Target, an EthD domain-containing protein from Bacillales: MAKLIVMYNQPSNQAGFEEYYHNVHIPLVQKLPHLTGAEVHRVSQALNTSESLFLIAELHFESPETLNLALSSPEGMEVQGDVKNLMPYLTKPPVIAIVD

Starting nanobody (VHH): QVQLVESGGGLVQAGGSLRLSCAASGFTFSKYAMGWYRQAPGKQRELVAAITSDGSTYYADFVEGRFTISRGNAKNTVYLQMNSLSVEDTAVYYCATGPLLFFAEGNAYWGQGTQVTVSS

Computed backbone of the complex, before any changes:
């Protein structure tokens, strides 16, 4: 019913990004309340764009309301606050979208 | 309609204190996280503090224990107590809420801002 889509461009330090993302960031995401599913997709081709898309994460929630409750929780604050720790490996912040 | 109205800003000497308030209306205040941002001239807005619906708090590193965020759910109000102010704290302070509170562009609603000016 509601999804959080997070898109990362090609990291400036791919090995560092992947190590931190999988060992630190993903475990924080998994603590989110109301999370009904999660998918991580490595981008094989990005077409009709100048963006060097690398990885797309999808976080699934039952509704826009449960998505908001999750992001407003202590766990949600921790996940959001952790994005700054990904930035040393990235050239730009991730693009984030909420979709139905 | 959602409204956020900040108050309590002003001129204060370095080392002094101010208490900011943000009156909220138009939504179920107790269900949402609230935050304070600030913006100095020529700078990007930056998160100062956030408080979850259940009262857990977050502070930016530059706060260094000097500020306290709190909320009064009965009054639909979020507060920022600012102590030991320095000139570097001079900025417009904004109350905000939204689904991605830690990101300036992830907030759906902003107040008009209240000016805090710290003189040396």
């Amino acid at each position: 019913m509601a999804k959080l889509i997070v898109m990362y461009n090609q990291p400036s330090n791919q090995a560092g990004f992947e190590e931190y993302y999988h060992n630190v960031h993903i475990p924080l995401v998994q603590k989110l309340p109301h999370l009904t599913g999660a998918e991580v997709h490595r981008v094989s081709q990005a077409l009709n764009t100048s963006e060097s898309l690398f990885l797309i994460a999808e976080l699934h929630f039952e509704s826009p309301e449960t998505l908001n409750l999750a992001l407003s929780s202590p766990e949600g604050m921790e996940v959001q606050g952790d994005v700054k720790n990904l930035m040393p490996y990235l050239t730009k912040p991730p693009v984030i979208a909420i979709v139905d | 309609q959602v409204q956020l109205v900040e108050s309590g800003g002003g001129l204060v000497q370095a080392g002094g204190s101010l208490r900011l308030s943000c009156a909220a209306s138009g939504f179920t205040f107790s269900k949402y996280a609230m935050g304070w941002y600030r913006q100095a001239p020529g700078k990007q807005r930056e998160l100062v503090a956030a408080i979850t619906s259940d009262g857990s708090t977050y502070y930016a590193d530059f706060v260094e224990g000097r500020f306290t965020i709190s909320r009064g759910n009965a009054k639909n109000t979020v507060y920022l107590q600012m102590n030991s102010l320095s000139v570097e704290d001079t900025a417009v302070y904004y109350c905000a809420t939204g689904p991605l509170l830690f990101f300036a562009e992830g907030n759906a609603y902003w107040g008009q801002g209240t000016q805090v000016t710290v003189s040396s």

The site runs along the target's helices from Leu67 to Lys84, through the loop residue Ser73, and includes the strand residues Leu4, Ile96 and Ile98. Numbering is sequential along each chain, with no antibody scheme. All structures and binding changes are computed predictions for each variant, not measurements.

The first mutant changes the binder's alanine 50 to glutamine and serine 56 to tyrosine, both in CDR2. Ala50 grazes target Met77, and Ser56 rests on target Pro74. With these edits in place, the binder is predicted to bind more loosely. No reliable pose emerges, so neither edit can be singled out, and the starting sequence remains the working design.

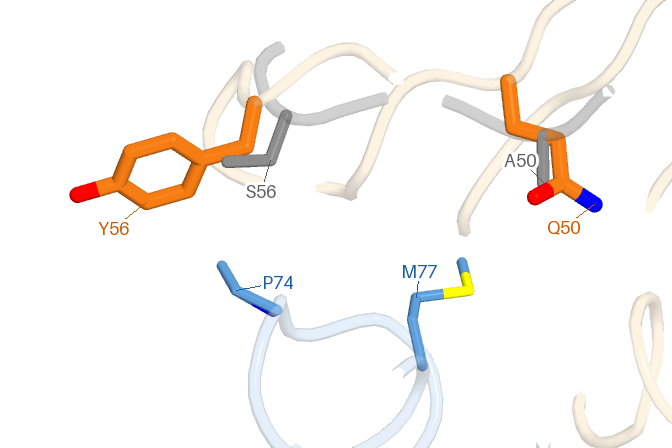
Alanine 50 to glutamine and serine 56 to tyrosine near target Pro74 and Met77, with old side chains gray, new ones orange and target residues blue. Each close-up shows one of several predicted models, with close polar atoms joined by dashes; the text follows the consensus of the predictions, so the two can differ.

The next mutant pairs aspartate 54 to phenylalanine in CDR2 with leucine 100 to threonine in CDR3. Asp54 meets target Pro74, while Leu100 sits among target Leu71, Gln80 and Ile96. Predicted binding falls far short of the working design's. The complex cannot be placed confidently; lost hydrophobic contact at 100 is one possible cause.

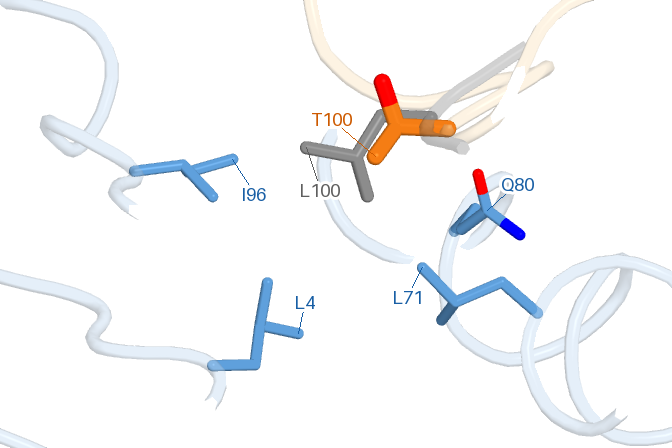
Leucine 100 to threonine, with target Leu4, Leu71, Gln80 and Ile96.

Phenylalanine 102 to asparagine replaces a CDR3 residue that covers target Met77, Gln80 and Gly81 and hydrogen-bonds to Gln80 through its backbone. The modelled interaction is essentially unaffected, and the edit is not kept. Asn102 retains that bond, leaves Gly81 and adds a hydrogen bond to the Met77 backbone, which may offset the missing ring.

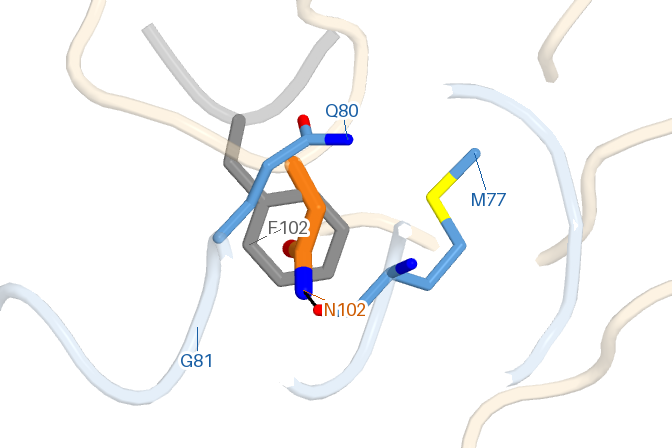
Phenylalanine 102 to asparagine, with target Met77, Gln80 and Gly81.

Leucine 101 to tryptophan is evaluated next, where CDR3 leans on target Met77 and makes another backbone hydrogen bond to Gln80. This binder is predicted to bind far more weakly than the working design. Its pose is uncertain, but the indole may be too bulky here.

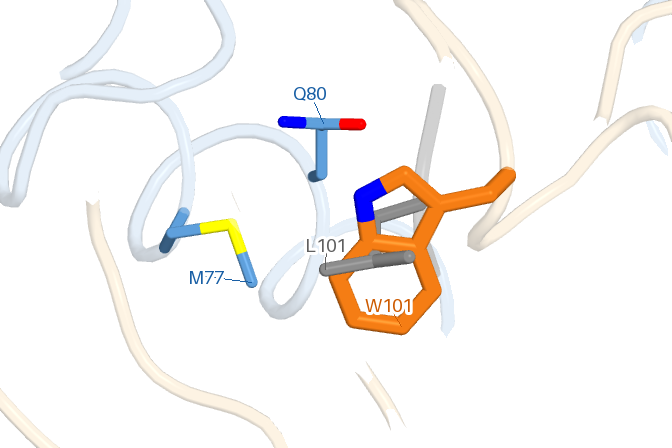
Leucine 101 to tryptophan, with target Met77 and Gln80.

Proline 99 to leucine comes together with phenylalanine 102 to valine. Pro99 in CDR3 touches target Ile98, and Phe102 covers target Met77, Gln80 and Gly81. Where both edits are made, computed affinity drops sharply. No dependable pose results; losing proline's rigidity or adding a branched valine could distort the loop.

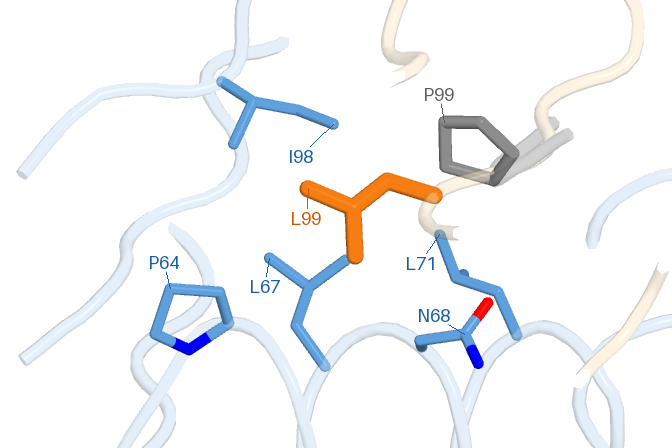
Proline 99 to leucine, with target Leu67, Asn68, Leu71 and Ile98.

Another mutant changes lysine 31 to asparagine in CDR1 and aspartate 54 to threonine. Lys31 forms a salt bridge with target Glu65, and Asp54 meets target Pro74. The pair increases predicted affinity, and this mutant becomes the working design. Asn31 hydrogen-bonds to Glu65, contacts target Leu69 and bonds to target Asn68 through its backbone. Thr54 only brushes Pro74, while binder Ser53 gains a backbone-to-backbone hydrogen bond with target Ser72. Together, the edits may seat both loops better.

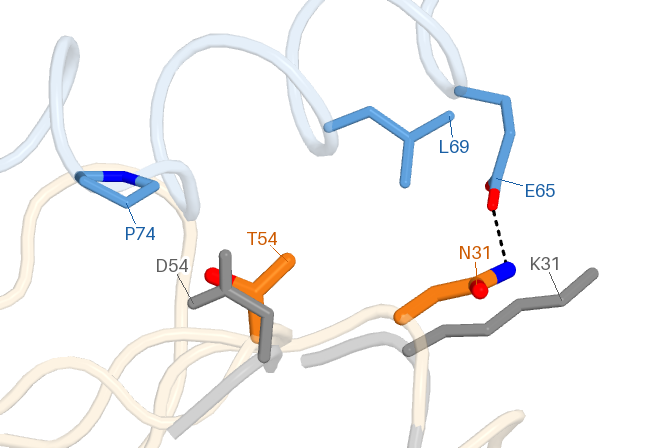
Lysine 31 to asparagine and aspartate 54 to threonine, with target Glu65, Leu69 and Pro74.

Phenylalanine 103 to isoleucine replaces a CDR3 ring lying against target Gln80, Val83 and Ile96. With this edit, the binder is expected to hold the target more loosely. Ile103 reaches only Ile96, suggesting that the ring's breadth helps span helix and strand.

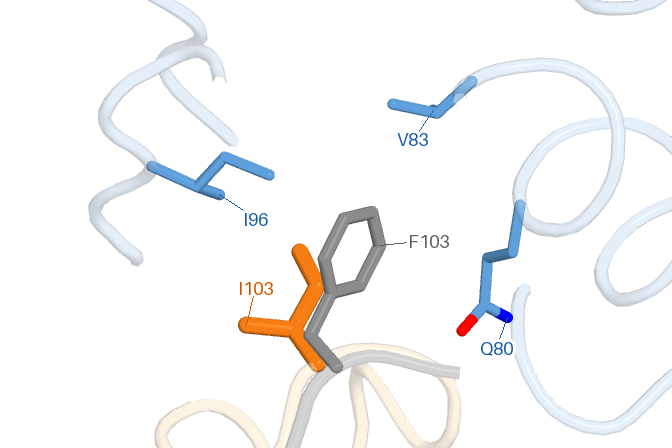
Phenylalanine 103 to isoleucine, with target Gln80, Val83 and Ile96.

Proline 99 to histidine alters the residue resting on target Ile98. The predicted interaction suffers. His99 keeps that contact and hydrogen-bonds to target Asn68, and binder Tyr58 gains contacts too. These gains do not explain the decline, which may reflect proline's role in shaping CDR3.

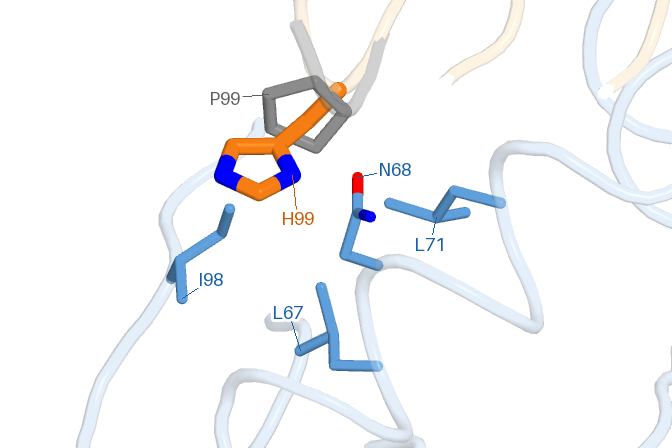
Proline 99 to histidine, with target Leu67, Asn68, Leu71 and Ile98.

Asparagine 31 to lysine restores the original residue where Asn31 engages target Glu65, Asn68 and Leu69. This binder is computed to bind more weakly than the working design. The salt bridge returns, but the Leu69 contact and binder Ser53's backbone bond to target Ser72 disappear. Since Thr54 stays, asparagine appears to help in its own right, perhaps by being shorter.

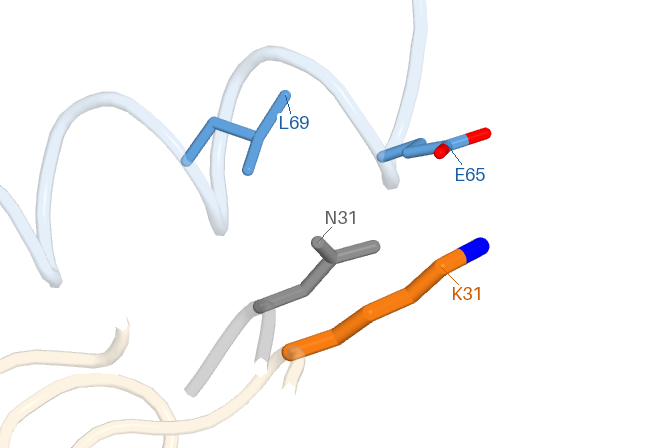
Asparagine 31 to lysine, with target Glu65 and Leu69.

Phenylalanine 102 to leucine revisits the ring over target Met77, Gln80 and Gly81. Where this edit is made, predicted affinity climbs, and Leu102 joins the working design. It leaves Gly81 but keeps the other contacts and the backbone bond. Binder Ser53 adds a second hydrogen bond to target Ser72, and binder Leu100 picks up target Leu71. A smaller, still hydrophobic side chain may let the loops settle.

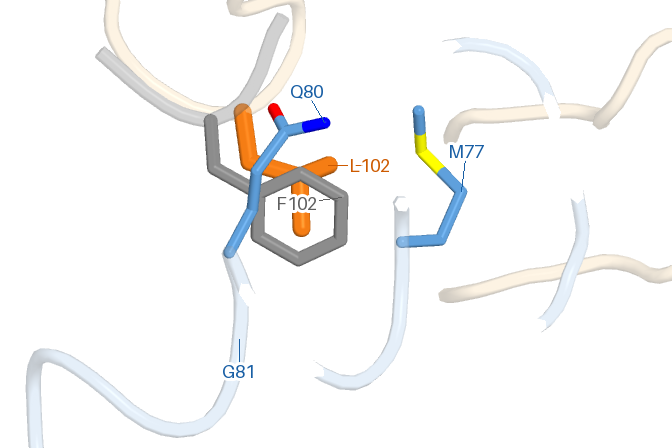
Phenylalanine 102 to leucine, with target Met77, Gln80 and Gly81.

Threonine 52 to valine swaps a hydroxyl for a methyl where CDR2 meets target Ser73, Pro74 and Met77. The edit decreases modelled affinity. Val52 keeps those contacts and adds target Ser72, but binder Ser53 loses both hydrogen bonds to that residue. The hydroxyl probably supports the local loop geometry.

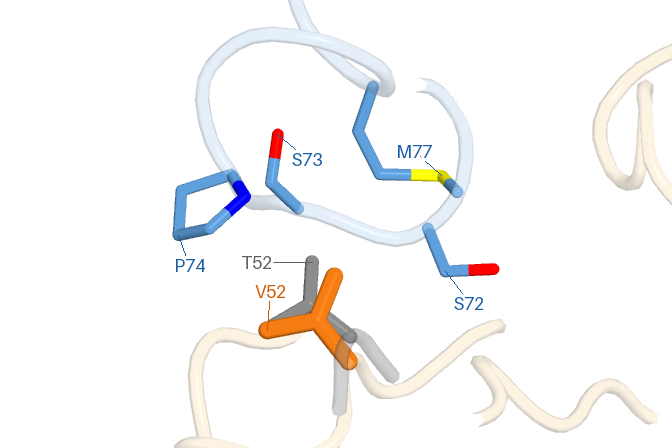
Threonine 52 to valine, with target Ser72, Ser73, Pro74 and Met77.

Threonine 52 to serine removes a methyl beside the same three target residues. With this edit, the binder is predicted to bind more tightly, and Ser52 enters the working design. Its own contacts persist, binder Ser53 nestles against target Ser72, and binder Tyr58 reaches target Gly81, although binder Asn31 loses its bond to target Asn68. A small residue with a hydroxyl seems to fit best.

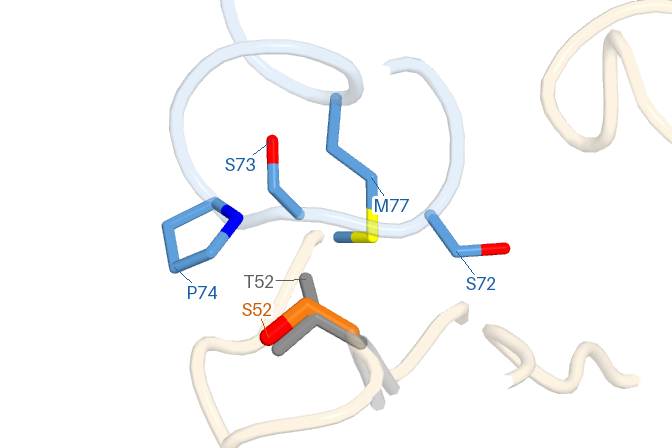
Threonine 52 to serine, with target Ser72, Ser73, Pro74 and Met77.

Isoleucine 51 to leucine and threonine 57 to valine alter two CDR2 residues that only skim target Met77. In predicted binding, the mutant underperforms the working design. Both new residues remain peripheral, so the contacts offer no explanation.

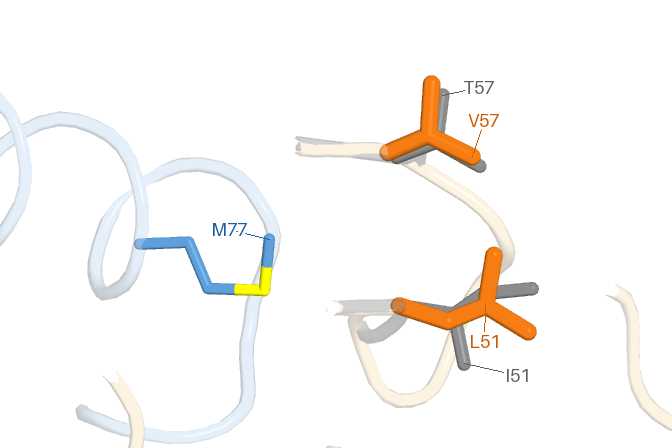
Isoleucine 51 to leucine and threonine 57 to valine, with target Met77.

Leucine 100 to glutamate changes the side chain among target Leu71, Gln80 and Ile96. The computed interaction suffers. Glu100 touches the same residues, so the likely cost is burying a charge in largely hydrophobic surroundings.

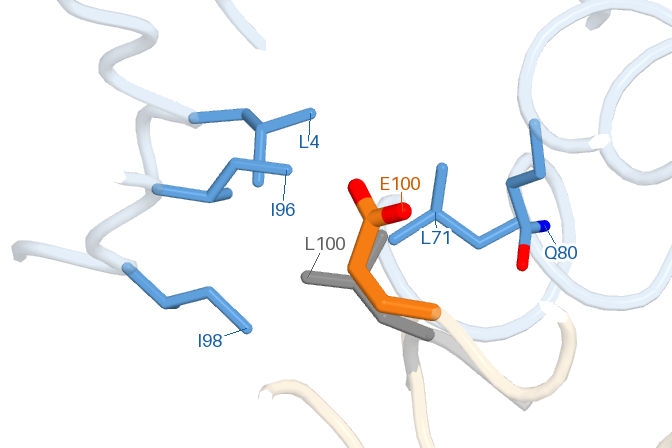
Leucine 100 to glutamate, with target Leu4, Leu71, Gln80, Ile96 and Ile98.

Serine 52 to glutamine is evaluated with serine 53 to tyrosine. Ser52 touches target Ser73, Pro74 and Met77, and Ser53 bonds twice to target Ser72. This binder is expected to bind far more weakly than the working design. Gln52 keeps its neighbours, while Tyr53 bonds to the backbone of target Leu69 instead of Ser72. The combined bulk may displace CDR2.

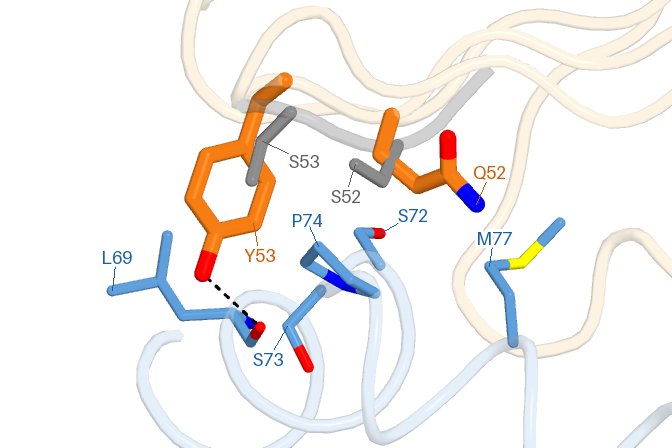
Serine 52 to glutamine and serine 53 to tyrosine, with target Leu69, Ser72, Ser73, Pro74 and Met77.

Asparagine 31 to aspartate alters a residue that now contacts only target Leu69. Predicted affinity is roughly preserved, and Asn31 stays. Asp31 makes the same contact, suggesting that size matters more than charge here.

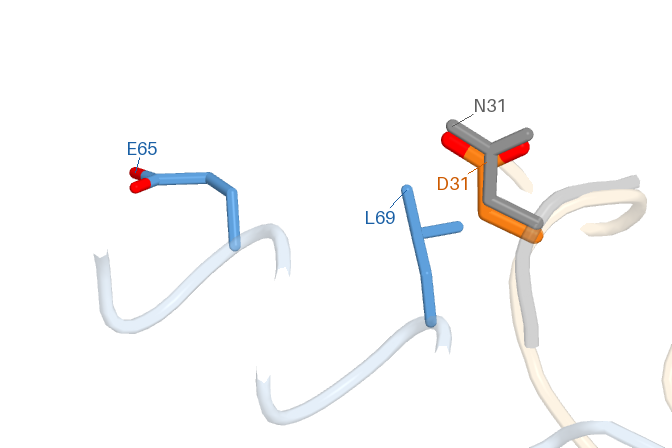
Asparagine 31 to aspartate, with target Glu65 and Leu69.

Serine 52 to threonine is paired with phenylalanine 103 to isoleucine. Ser52 meets target Ser73, Pro74 and Met77, and Phe103 now touches target Gln80 and Val83. The pair greatly decreases predicted affinity. Both positions keep their partners, while binder Tyr58 shifts from target Gly81 to Met77. Each new residue fared worse in an earlier comparison, so their costs may add up.

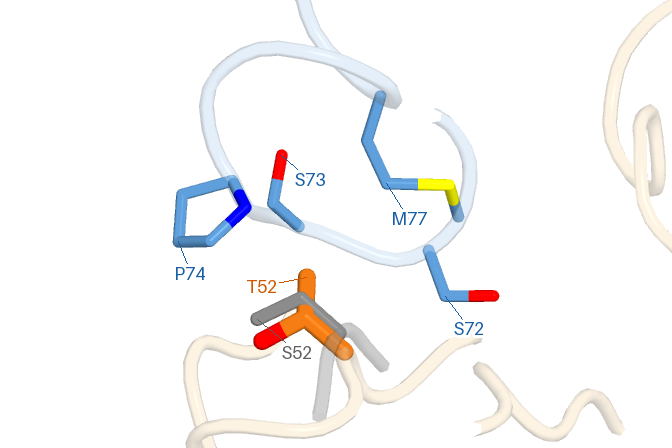
Serine 52 to threonine, with target Ser72, Ser73, Pro74 and Met77.

Tyrosine 58 to isoleucine replaces the CDR2 ring on target Gly81. With this edit, the binder is predicted to bind about as before, and Tyr58 stays. Ile58 touches target Met77 instead, apparently an even trade.

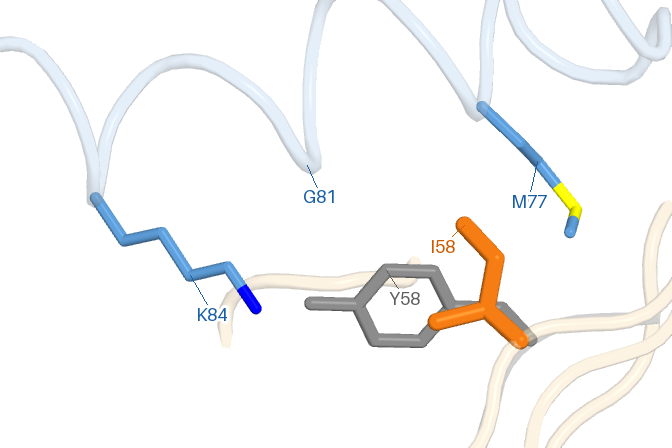
Tyrosine 58 to isoleucine, with target Met77, Gly81 and Lys84.

The best design carries lysine 31 to asparagine, threonine 52 to serine, aspartate 54 to threonine and phenylalanine 102 to leucine. It is predicted to bind far better than the start, with a confidently modelled interface.

Final design: QVQLVESGGGLVQAGGSLRLSCAASGFTFSNYAMGWYRQAPGKQRELVAAISSTGSTYYADFVEGRFTISRGNAKNTVYLQMNSLSVEDTAVYYCATGPLLLFAEGNAYWGQGTQVTVSS

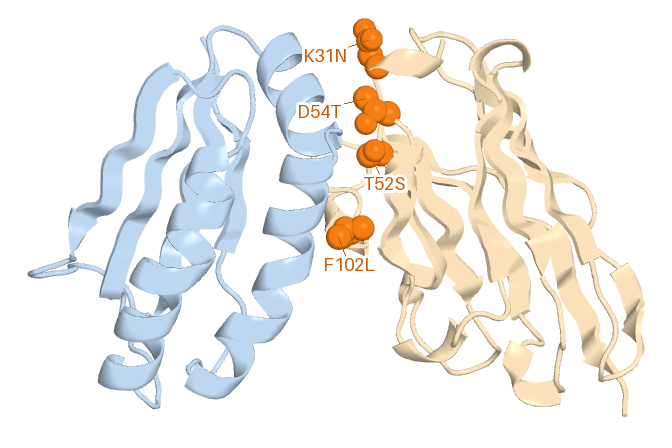
The final complex, with the target pale blue, the binder pale orange and side chains that differ from the start as orange spheres.

Against this target, the predictions favor a hydrophobic CDR3: binder Pro99 on target Ile98, binder Leu100 against target Leu71 and Ile96, and the binder's broad Phe103 over target Gln80 and Val83. Leucines at binder positions 101 and 102 hold target Gln80 through backbone hydrogen bonds. In CDR2, they favor small hydroxyl-bearing residues, Ser52 and Ser53, with the latter bonded to the backbone of target Ser72. Binder position 31 suits a short polar side chain beside target Leu69, and position 58 accepts tyrosine or isoleucine. They disfavor lysine at 31, valine at 52, bulk across 52 and 53, replacing Pro99, a negative charge at 100, tryptophan at 101 and isoleucine at 103.